Biochemist: What part of the target's surface does this binder cover? The target is 8-oxo-dGTP diphosphatase from Vibrionales, with this sequence: MKNVVQIVFVSGHQLLLAYRQNTEAFDQHWGFPSGRIEDGESPINAAEREALEETSVTPRALSLMVELDDPSLPICHYFYLCTDWIGQIENAEPHLCGELRWFNVNELPEKCTPITYLVVPEIKAALHHHQQLT

The binder is a 90-residue minibinder that starts as: MKSNYEEEALKRARALASLFYNKGAEEVKILDPENLKFRITFKNGKTAEIEFPVPDPDWLRRNFKKIYKEAKELFEYIKFELLGDEEANQ

Computed backbone of the complex, before any changes:
Amino acid sequence: MKNVVQIVFVSGHQLLLAYRQNTEAFDQHWGFPSGRIEDGESPINAAEREALEETSVTPRALSLMVELDDPSLPICHYFYLCTDWIGQIENAEPHLCGELRWFNVNELPEKCTPITYLVVPEIKAALHHHQQLT
Amino acid sequence: MKSNYEEEALKRARALASLFYNKGAEEVKILDPENLKFRITFKNGKTAEIEFPVPDPDWLRRNFKKIYKEAKELFEYIKFELLGDEEANQ
């Protein structure tokens, strides 16, 4: 079983997606900034590390939103909601990410990874609860 | 304004379309998201239309992992049939 963190950066109703390039699976697809949880690493520490490594920011508000099994692979995806951060989001892994771009949650692009489309209902639920808390 | 059911159907259909792109489809057109109906175009310009039986929305929600696995295998079969041995190695 592999464990992967997915970081859902949120600004209003927009989500940050990374355009995948030079990847073994789902090359030339959009997906959240993501990476493997390393041996001995907690999921939240992996999420903080991957956010910095891929987008150059340090999360201030990072919470586990949902854990989803991949539809076909022995992979568990840990989705972390990130609503506040320090620094300016910049593409820090240009070899593996062709572009970082904001998309409205109701207008995701064609060719996202399957798990990206499948998590949308949980993202919308999380955004609704977040608005109620503020 | 789309209903939650229509939005969920579109998300599942788009997940399958991405699977087909990853497995080598040149173009995937979603003909009917609620019934998982697609037109797939391959590199040689040949096309296939596929549809997965969906008895009702609750059944699809509960069985989507099974459908996803079946769609993967069906796509590979159709790809082999339409492209022949020389292109089936992709």
């Amino acid at each position: 079983m592999k464990n992967v963190v997915q970081i859902v950066f949120v600004s209003g109703h927009q989500l940050l997606l990374a355009y995948r390039q030079n990847t073994e699976a789902f090359d030339q697809h959009w997906g959240f900034p993501s990476g493997r949880i390393e041996d001995g690493e907690s999921p939240i520490n992996a999420a903080e590390r991957e956010a910095l490594e891929e987008t150059s920011v340090t999360p201030r508000a990072l919470s586990l939103m949902v854990e989803l099994d991949d539809p076909s692979l022995p992979i568990c995806h840990y989705f972390y909601l990130c609503t506040d951060w320090i620094g300016q989001i910049e593409n820090a892994e240009p070899h593996l990410c062709g572009e970082l771009r904001w998309f409205n949650v109701n207008e995701l692009p064609e060719k996202c990874t399957p798990i990206t489309y499948l998590v949308v209902p949980e993202i919308k639920a999380a955004l609704h609860h977040h608005q109620q808390l503020t | 304004m789309k209903s939650n059911y229509e939005e969920e159907a579109l998300k599942r259909a788009r997940a399958l379309a991405s699977l087909f792109y990853n497995k080598g489809a040149e173009e995937v057109k979603i003909l009917d998201p609620e019934n998982l109906k697609f037109r797939i175009t391959f590199k040689n310009g040949k096309t296939a239309e596929i549809e997965f039986p969906v008895p009702d929305p609750d059944w699809l929600r509960r069985n989507f992992k099974k459908i996803y696995k079946e769609a993967k295998e069906l796509f590979e079969y159709i790809k082999f049939e339409l492209l022949g041995d020389e292109e089936a190695n992709q």

Structural biologist: It covers a target helix carrying Pro114, Tyr117, Leu118 and Lys124, the preceding loop from Leu108 to Cys112, and nearby patches around Phe26, His29 and Pro71. The binder meets these with two helices. Every structure and every effect on binding we discuss is predicted by computation, not measured. Each variant is compared with the template, meaning the best design so far.

Biochemist: What happens when binder tyrosine 68 goes to leucine?

Structural biologist: Computed binding goes down. Tyr68, on the binder's second helix, rests against the target's Pro71, Ser72 and Pro114. The leucine variant can't be placed reliably, so its contacts are unknown, but a broad ring plausibly spans those prolines better than a shorter, branched side chain.

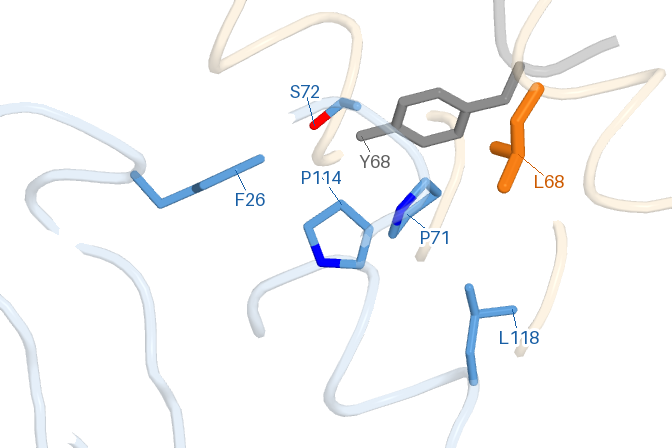
Tyrosine 68 to leucine, with the old side chain gray, the new one orange, and target residues including Pro71, Ser72 and Pro114 blue. Dashes in these pictures mark polar contacts in a single prediction; the text follows the consensus of the predictions, so the two can differ.

Biochemist: And serine 18 to tyrosine, on the first helix?

Structural biologist: Predicted affinity is lower. Ser18 hydrogen-bonds through its backbone to the target's His29, also bonds to the backbone of Cys112, and touches Pro114. With tyrosine, no dependable binding arrangement emerges. I infer that this spot is too tight for a ring.

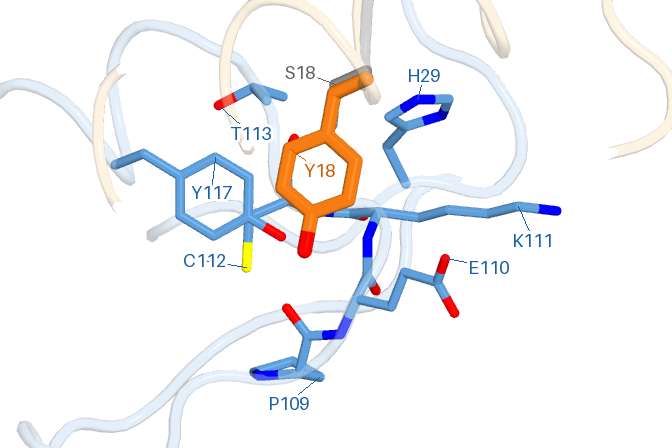
Serine 18 to tyrosine, overlaid on the template's pose, near target His29, Cys112 and Tyr117.

Biochemist: How does alanine 15 to tyrosine fare?

Structural biologist: The modelled interface deteriorates. Ala15, a helical turn from Ser18, sets its methyl group against the target's Pro114 and Leu118. The variant's placement is uncertain, though a large side chain here could hold the binder and target helices apart.

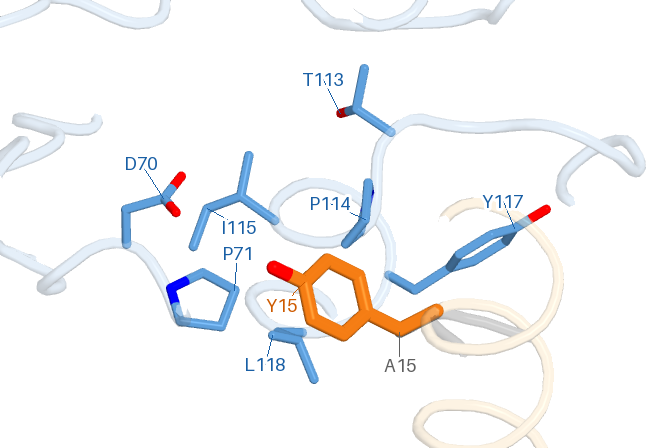
Alanine 15 to tyrosine, overlaid on the template's pose, near target Pro114, Tyr117 and Leu118.

Biochemist: What about tyrosine 21 to arginine?

Structural biologist: That lowers predicted affinity. Tyr21, on the first helix, hydrogen-bonds to the target's Glu110 and lies against Lys111. Arginine might pair with a glutamate, but it would also bring positive charge beside the lysine. The complex is too uncertain to show either effect.

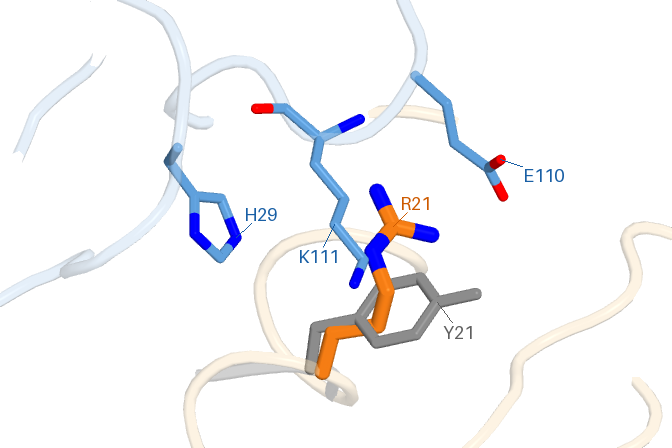
Tyrosine 21 to arginine, overlaid on the template's pose, near target His29, Glu110 and Lys111.

Biochemist: On the second helix, what does phenylalanine 64 to isoleucine do?

Structural biologist: It sends computed binding down. Phe64 makes a hydrophobic contact with the target's Leu118, whereas the variant has no well-defined position on the target. Isoleucine is also hydrophobic, so the ring's reach or shape may matter.

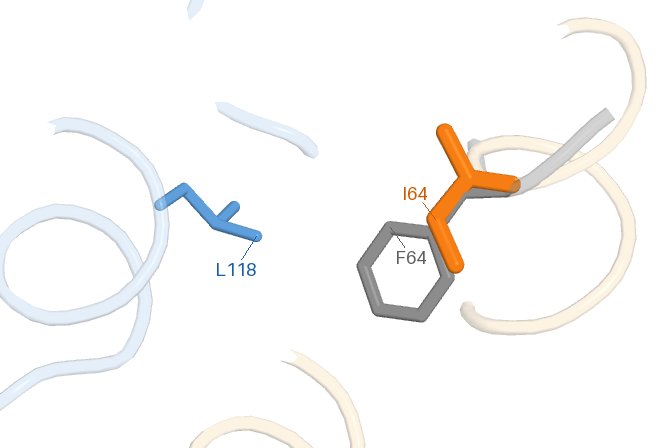
Phenylalanine 64 to isoleucine, overlaid on the template's pose, near target Leu118.

Biochemist: And glutamate 8 to tyrosine?

Structural biologist: Predicted affinity comes out lower. Glu8, early in the first helix, has no consistent partner on the target, and the tyrosine variant can't be positioned with confidence. The contacts don't explain this result.

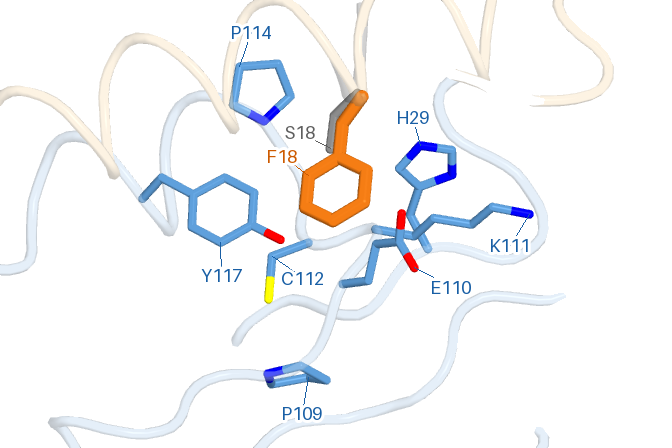
Serine 18 to phenylalanine, overlaid on the template's pose, near target His29, Cys112 and Pro114.

Biochemist: Serine 18 to phenylalanine comes just before that glutamate variant in the series. How do the two compare with the template?

Structural biologist: The modelled interface deteriorates in both. Phenylalanine removes the Ser18 hydroxyl and adds bulk beside the target's His29, Cys112 and Pro114. Its own contacts are unresolved, but since tyrosine keeps a hydroxyl and also loses, crowding seems the common cause.

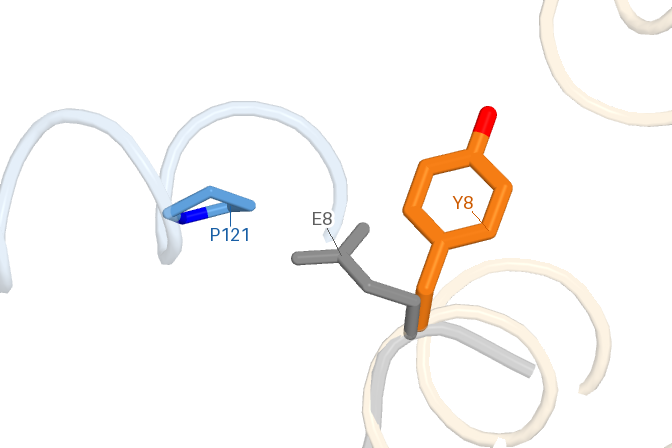
Glutamate 8 to tyrosine, overlaid on the template's pose, near target Pro121.

Biochemist: What comes of phenylalanine 64 to leucine?

Structural biologist: Computed binding goes down, so the starting design remains the template. The prediction is too unsettled to say whether leucine keeps the ring's contact with target Leu118. Neither aliphatic replacement matches phenylalanine, suggesting that its larger, flat surface is useful.

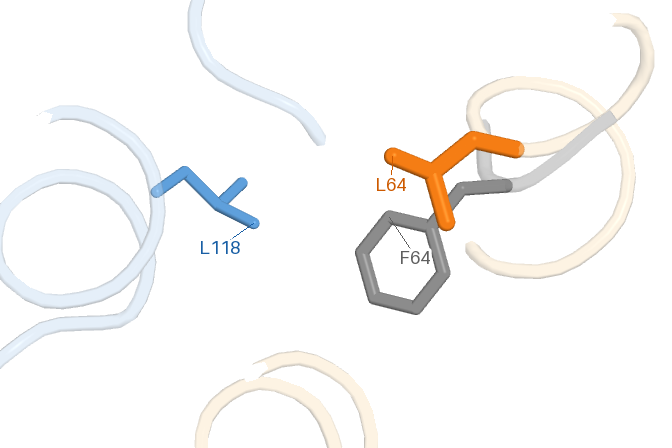
Phenylalanine 64 to leucine, beside target Leu118.

Biochemist: How about asparagine 22 to aspartate?

Structural biologist: Predicted affinity is much higher, and this variant becomes the template. At this first-helix position, both residues lean on the target's Phe26 and hydrogen-bond to its backbone, so the contacts don't account for the gain. Their shapes are nearly identical, which points to the new negative charge, though that is an inference.

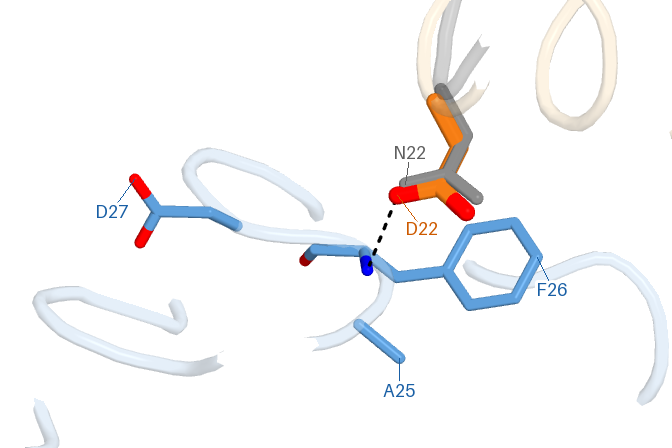
Asparagine 22 to aspartate, beside target Ala25, Phe26 and Asp27.

Biochemist: What does arginine 12 to tyrosine do on that template?

Structural biologist: The modelled interface improves, and the mutation is carried forward. Arg12, on the first helix, only grazes the target's Leu118, while Tyr12 settles against it. Binder Phe64 also gains a contact with target Pro71. An aromatic ring probably covers leucine better than a flexible, charged side chain does.

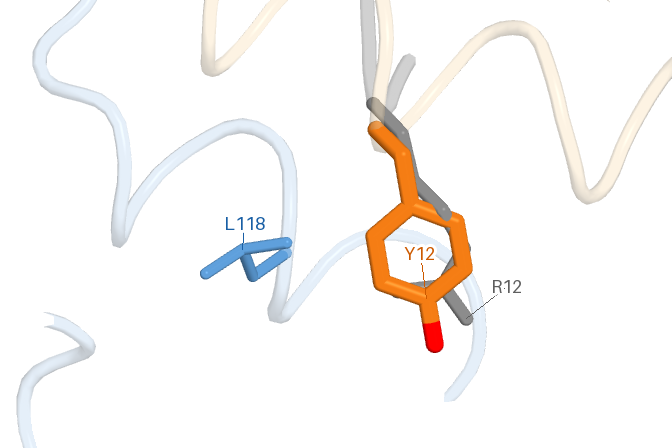
Arginine 12 to tyrosine, beside target Leu118.

Biochemist: And aspartate 22 to histidine?

Structural biologist: Computed binding goes down. Histidine touches the target's Ala25 and Phe26 but loses the hydrogen bond to the Phe26 backbone. Elsewhere, binder Lys11, Ser18 and Tyr21 pick up contacts with target Leu118, Tyr117 and Glu110, respectively. That extra packing apparently can't make up for aspartate's bond or charge.

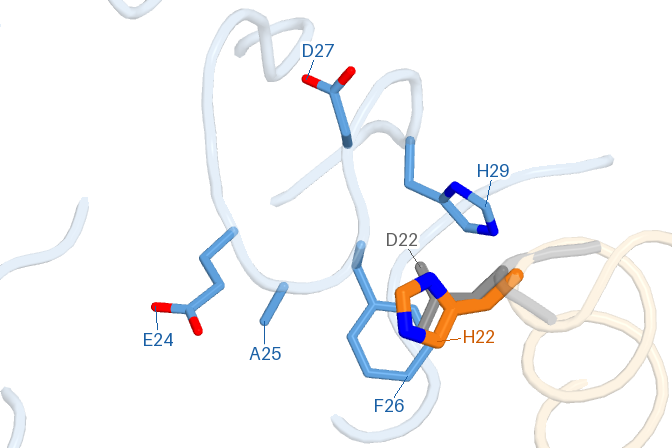
Aspartate 22 to histidine, beside target Ala25, Phe26 and His29.

Biochemist: What about aspartate 22 to serine?

Structural biologist: Predicted affinity is lower, so Asp22 stays. Serine still touches target Phe26, and the same additional contacts appear elsewhere, but the backbone hydrogen bond is again missing. That bond can't be the whole story, since asparagine makes it too. Aspartate may be favored for combining it with a negative charge.

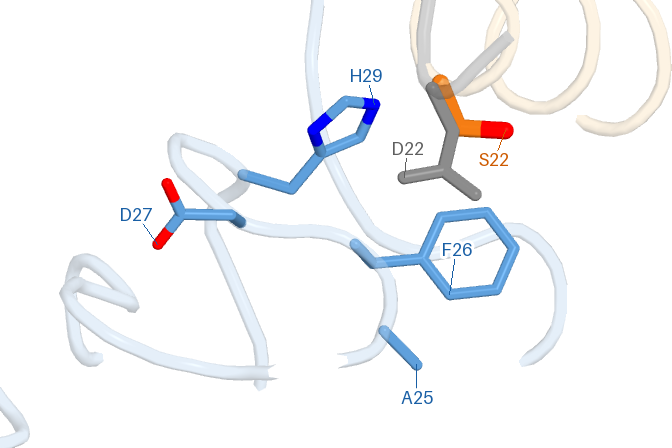
Aspartate 22 to serine, beside target Ala25, Phe26 and Asp27.

Biochemist: How does lysine 11 to glycine turn out?

Structural biologist: Computed binding goes up, and Gly11 joins the template. Before the mutation, Lys11 on the first helix lies against the target's Pro121; glycine merely brushes Tyr117. The contacts offer no clear reason, and glycine usually destabilizes helices. Perhaps removing a long, charged side chain eases the fit against the target helix.

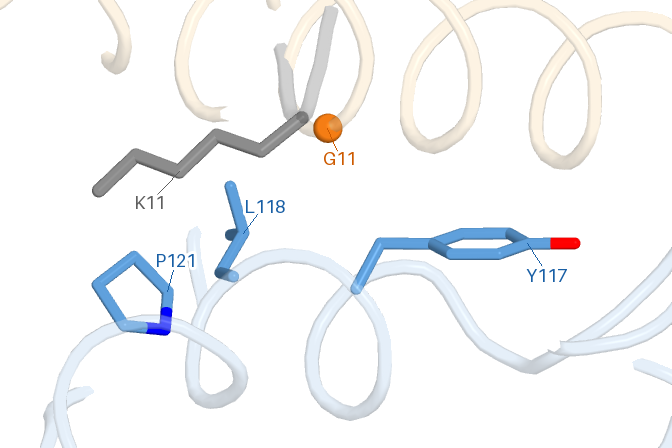
Lysine 11 to glycine, beside target Tyr117, Leu118 and Pro121.

Biochemist: What happens with serine 18 to isoleucine?

Structural biologist: The modelled interface deteriorates sharply. The template retains Ser18's hydrogen bonds to target His29 and Cys112, while the variant finds no reliable placement. Isoleucine branches close to the backbone and has no polar side-chain group, both likely drawbacks in a snug site.

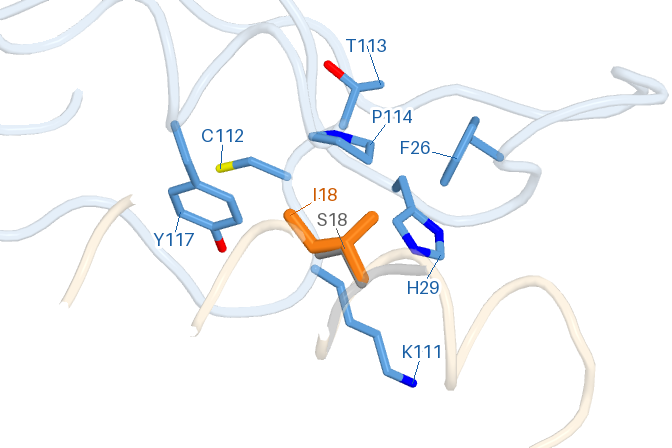
Serine 18 to isoleucine, overlaid on the template's pose, near target His29, Cys112 and Pro114.

Biochemist: And serine 18 to glutamine?

Structural biologist: Predicted affinity is far lower. Glutamine can form hydrogen bonds, yet no trustworthy arrangement replaces serine's fit against target His29, Cys112 and Pro114. Polarity alone seems insufficient. Aromatic, aliphatic and polar replacements all lose, and all are larger than serine.

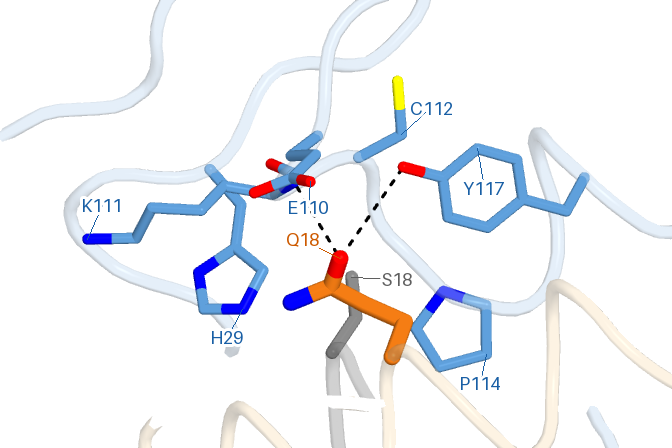
Serine 18 to glutamine, beside target His29, Cys112 and Pro114.

Biochemist: What is the effect of arginine 14 to glutamate?

Structural biologist: Computed binding goes down steeply. From the first helix, Arg14 hydrogen-bonds to the backbone of the target's Leu108 and Pro109 and lies against Tyr117. Glutamate keeps the Tyr117 contact but loses both bonds, presumably because it can't donate hydrogens to backbone carbonyls. A new hydrogen bond between binder Ser18 and target His29 doesn't compensate.

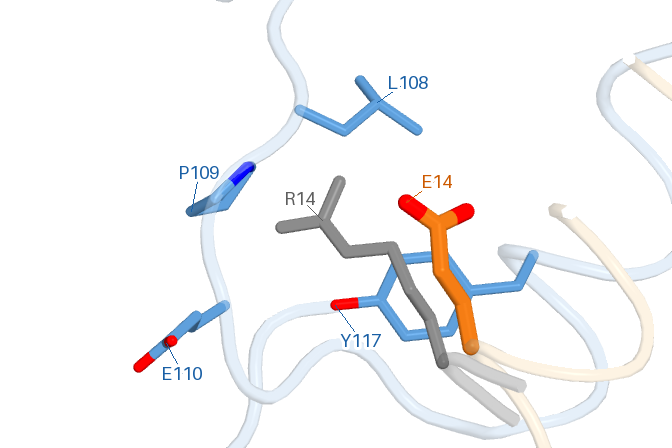
Arginine 14 to glutamate, beside target Leu108, Pro109 and Tyr117.

Biochemist: How does tyrosine 21 to arginine fare on the current template?

Structural biologist: Here predicted affinity is much lower. In this template, Tyr21 simply rests on target Lys111. Arginine keeps that contact and adds a hydrogen bond to the backbone of target Glu110, but binder Ser18 loses its backbone bond to target His29. Disturbing that neighbor, or placing like charges together, may outweigh the new bond.

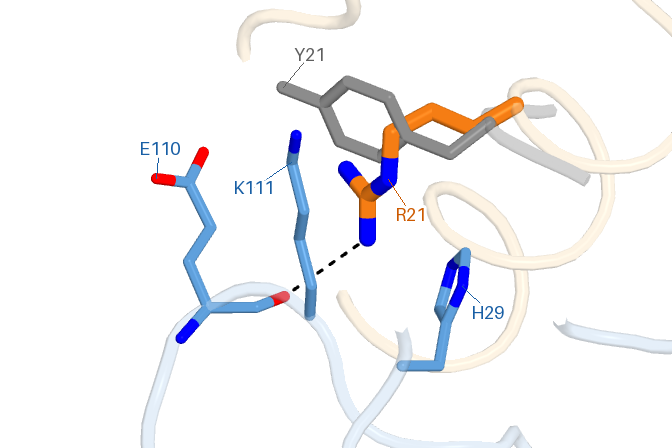
Tyrosine 21 to arginine, beside target His29, Glu110 and Lys111.

Biochemist: And alanine 15 to isoleucine?

Structural biologist: The modelled interface deteriorates markedly. Isoleucine keeps alanine's contacts with target Pro114 and Leu118 and also reaches Tyr117. However, binder Tyr12 and Phe64 both lose Leu118, and Arg14 loses its bond to target Pro109. The extra bulk seems to act as a wedge, which would fit the tyrosine result at this position too.

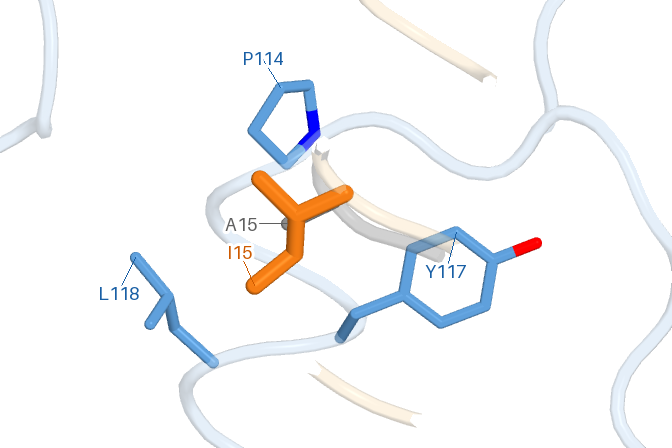
Alanine 15 to isoleucine, beside target Pro114, Tyr117 and Leu118.

Biochemist: Which design ranks highest overall?

Structural biologist: The one combining asparagine 22 to aspartate, arginine 12 to tyrosine and lysine 11 to glycine. Its predicted affinity is much higher than the starting design's, and its interface is modelled with confidence. Its sequence is: MKSNYEEEALGYARALASLFYDKGAEEVKILDPENLKFRITFKNGKTAEIEFPVPDPDWLRRNFKKIYKEAKELFEYIKFELLGDEEANQ

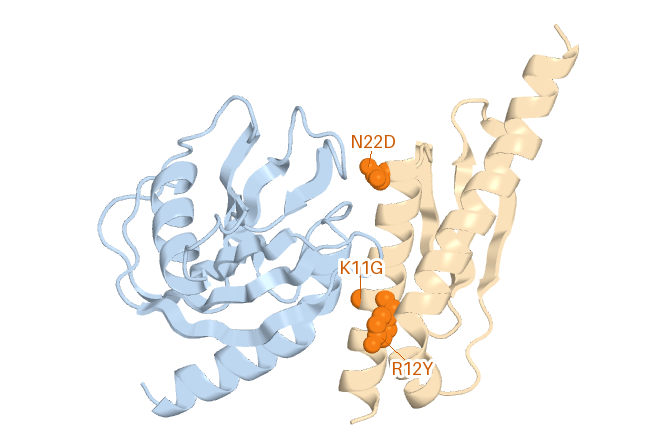
The whole final complex, with the target pale blue, the binder pale orange, and side chains that differ from the start as orange spheres.

Biochemist: So what does this target want from a binder?

Structural biologist: The predictions favor a first helix with small residues facing the target helix: glycine at 11, alanine at 15 and serine at 18. Around them, they favor side chains that hydrogen-bond to the backbone of target loops, with Arg14 reaching Leu108 and Pro109, and Asp22 reaching Phe26.

They also favor aromatic rings for packing: binder Tyr12 and Phe64 on target Leu118, Tyr68 across Pro71 and Pro114, and Tyr21 on Lys111. Binder Glu7 and Lys65 form salt bridges with target Lys124 and Asp69, respectively, although no variant tests their value.

The predictions argue against extra bulk at binder positions 15 and 18, glutamate at 14, arginine at 21, tyrosine at 8, histidine or serine at 22, and aliphatic replacements for the rings at 64 and 68. They also favor preserving the overall fit over adding a contact that displaces its neighbors.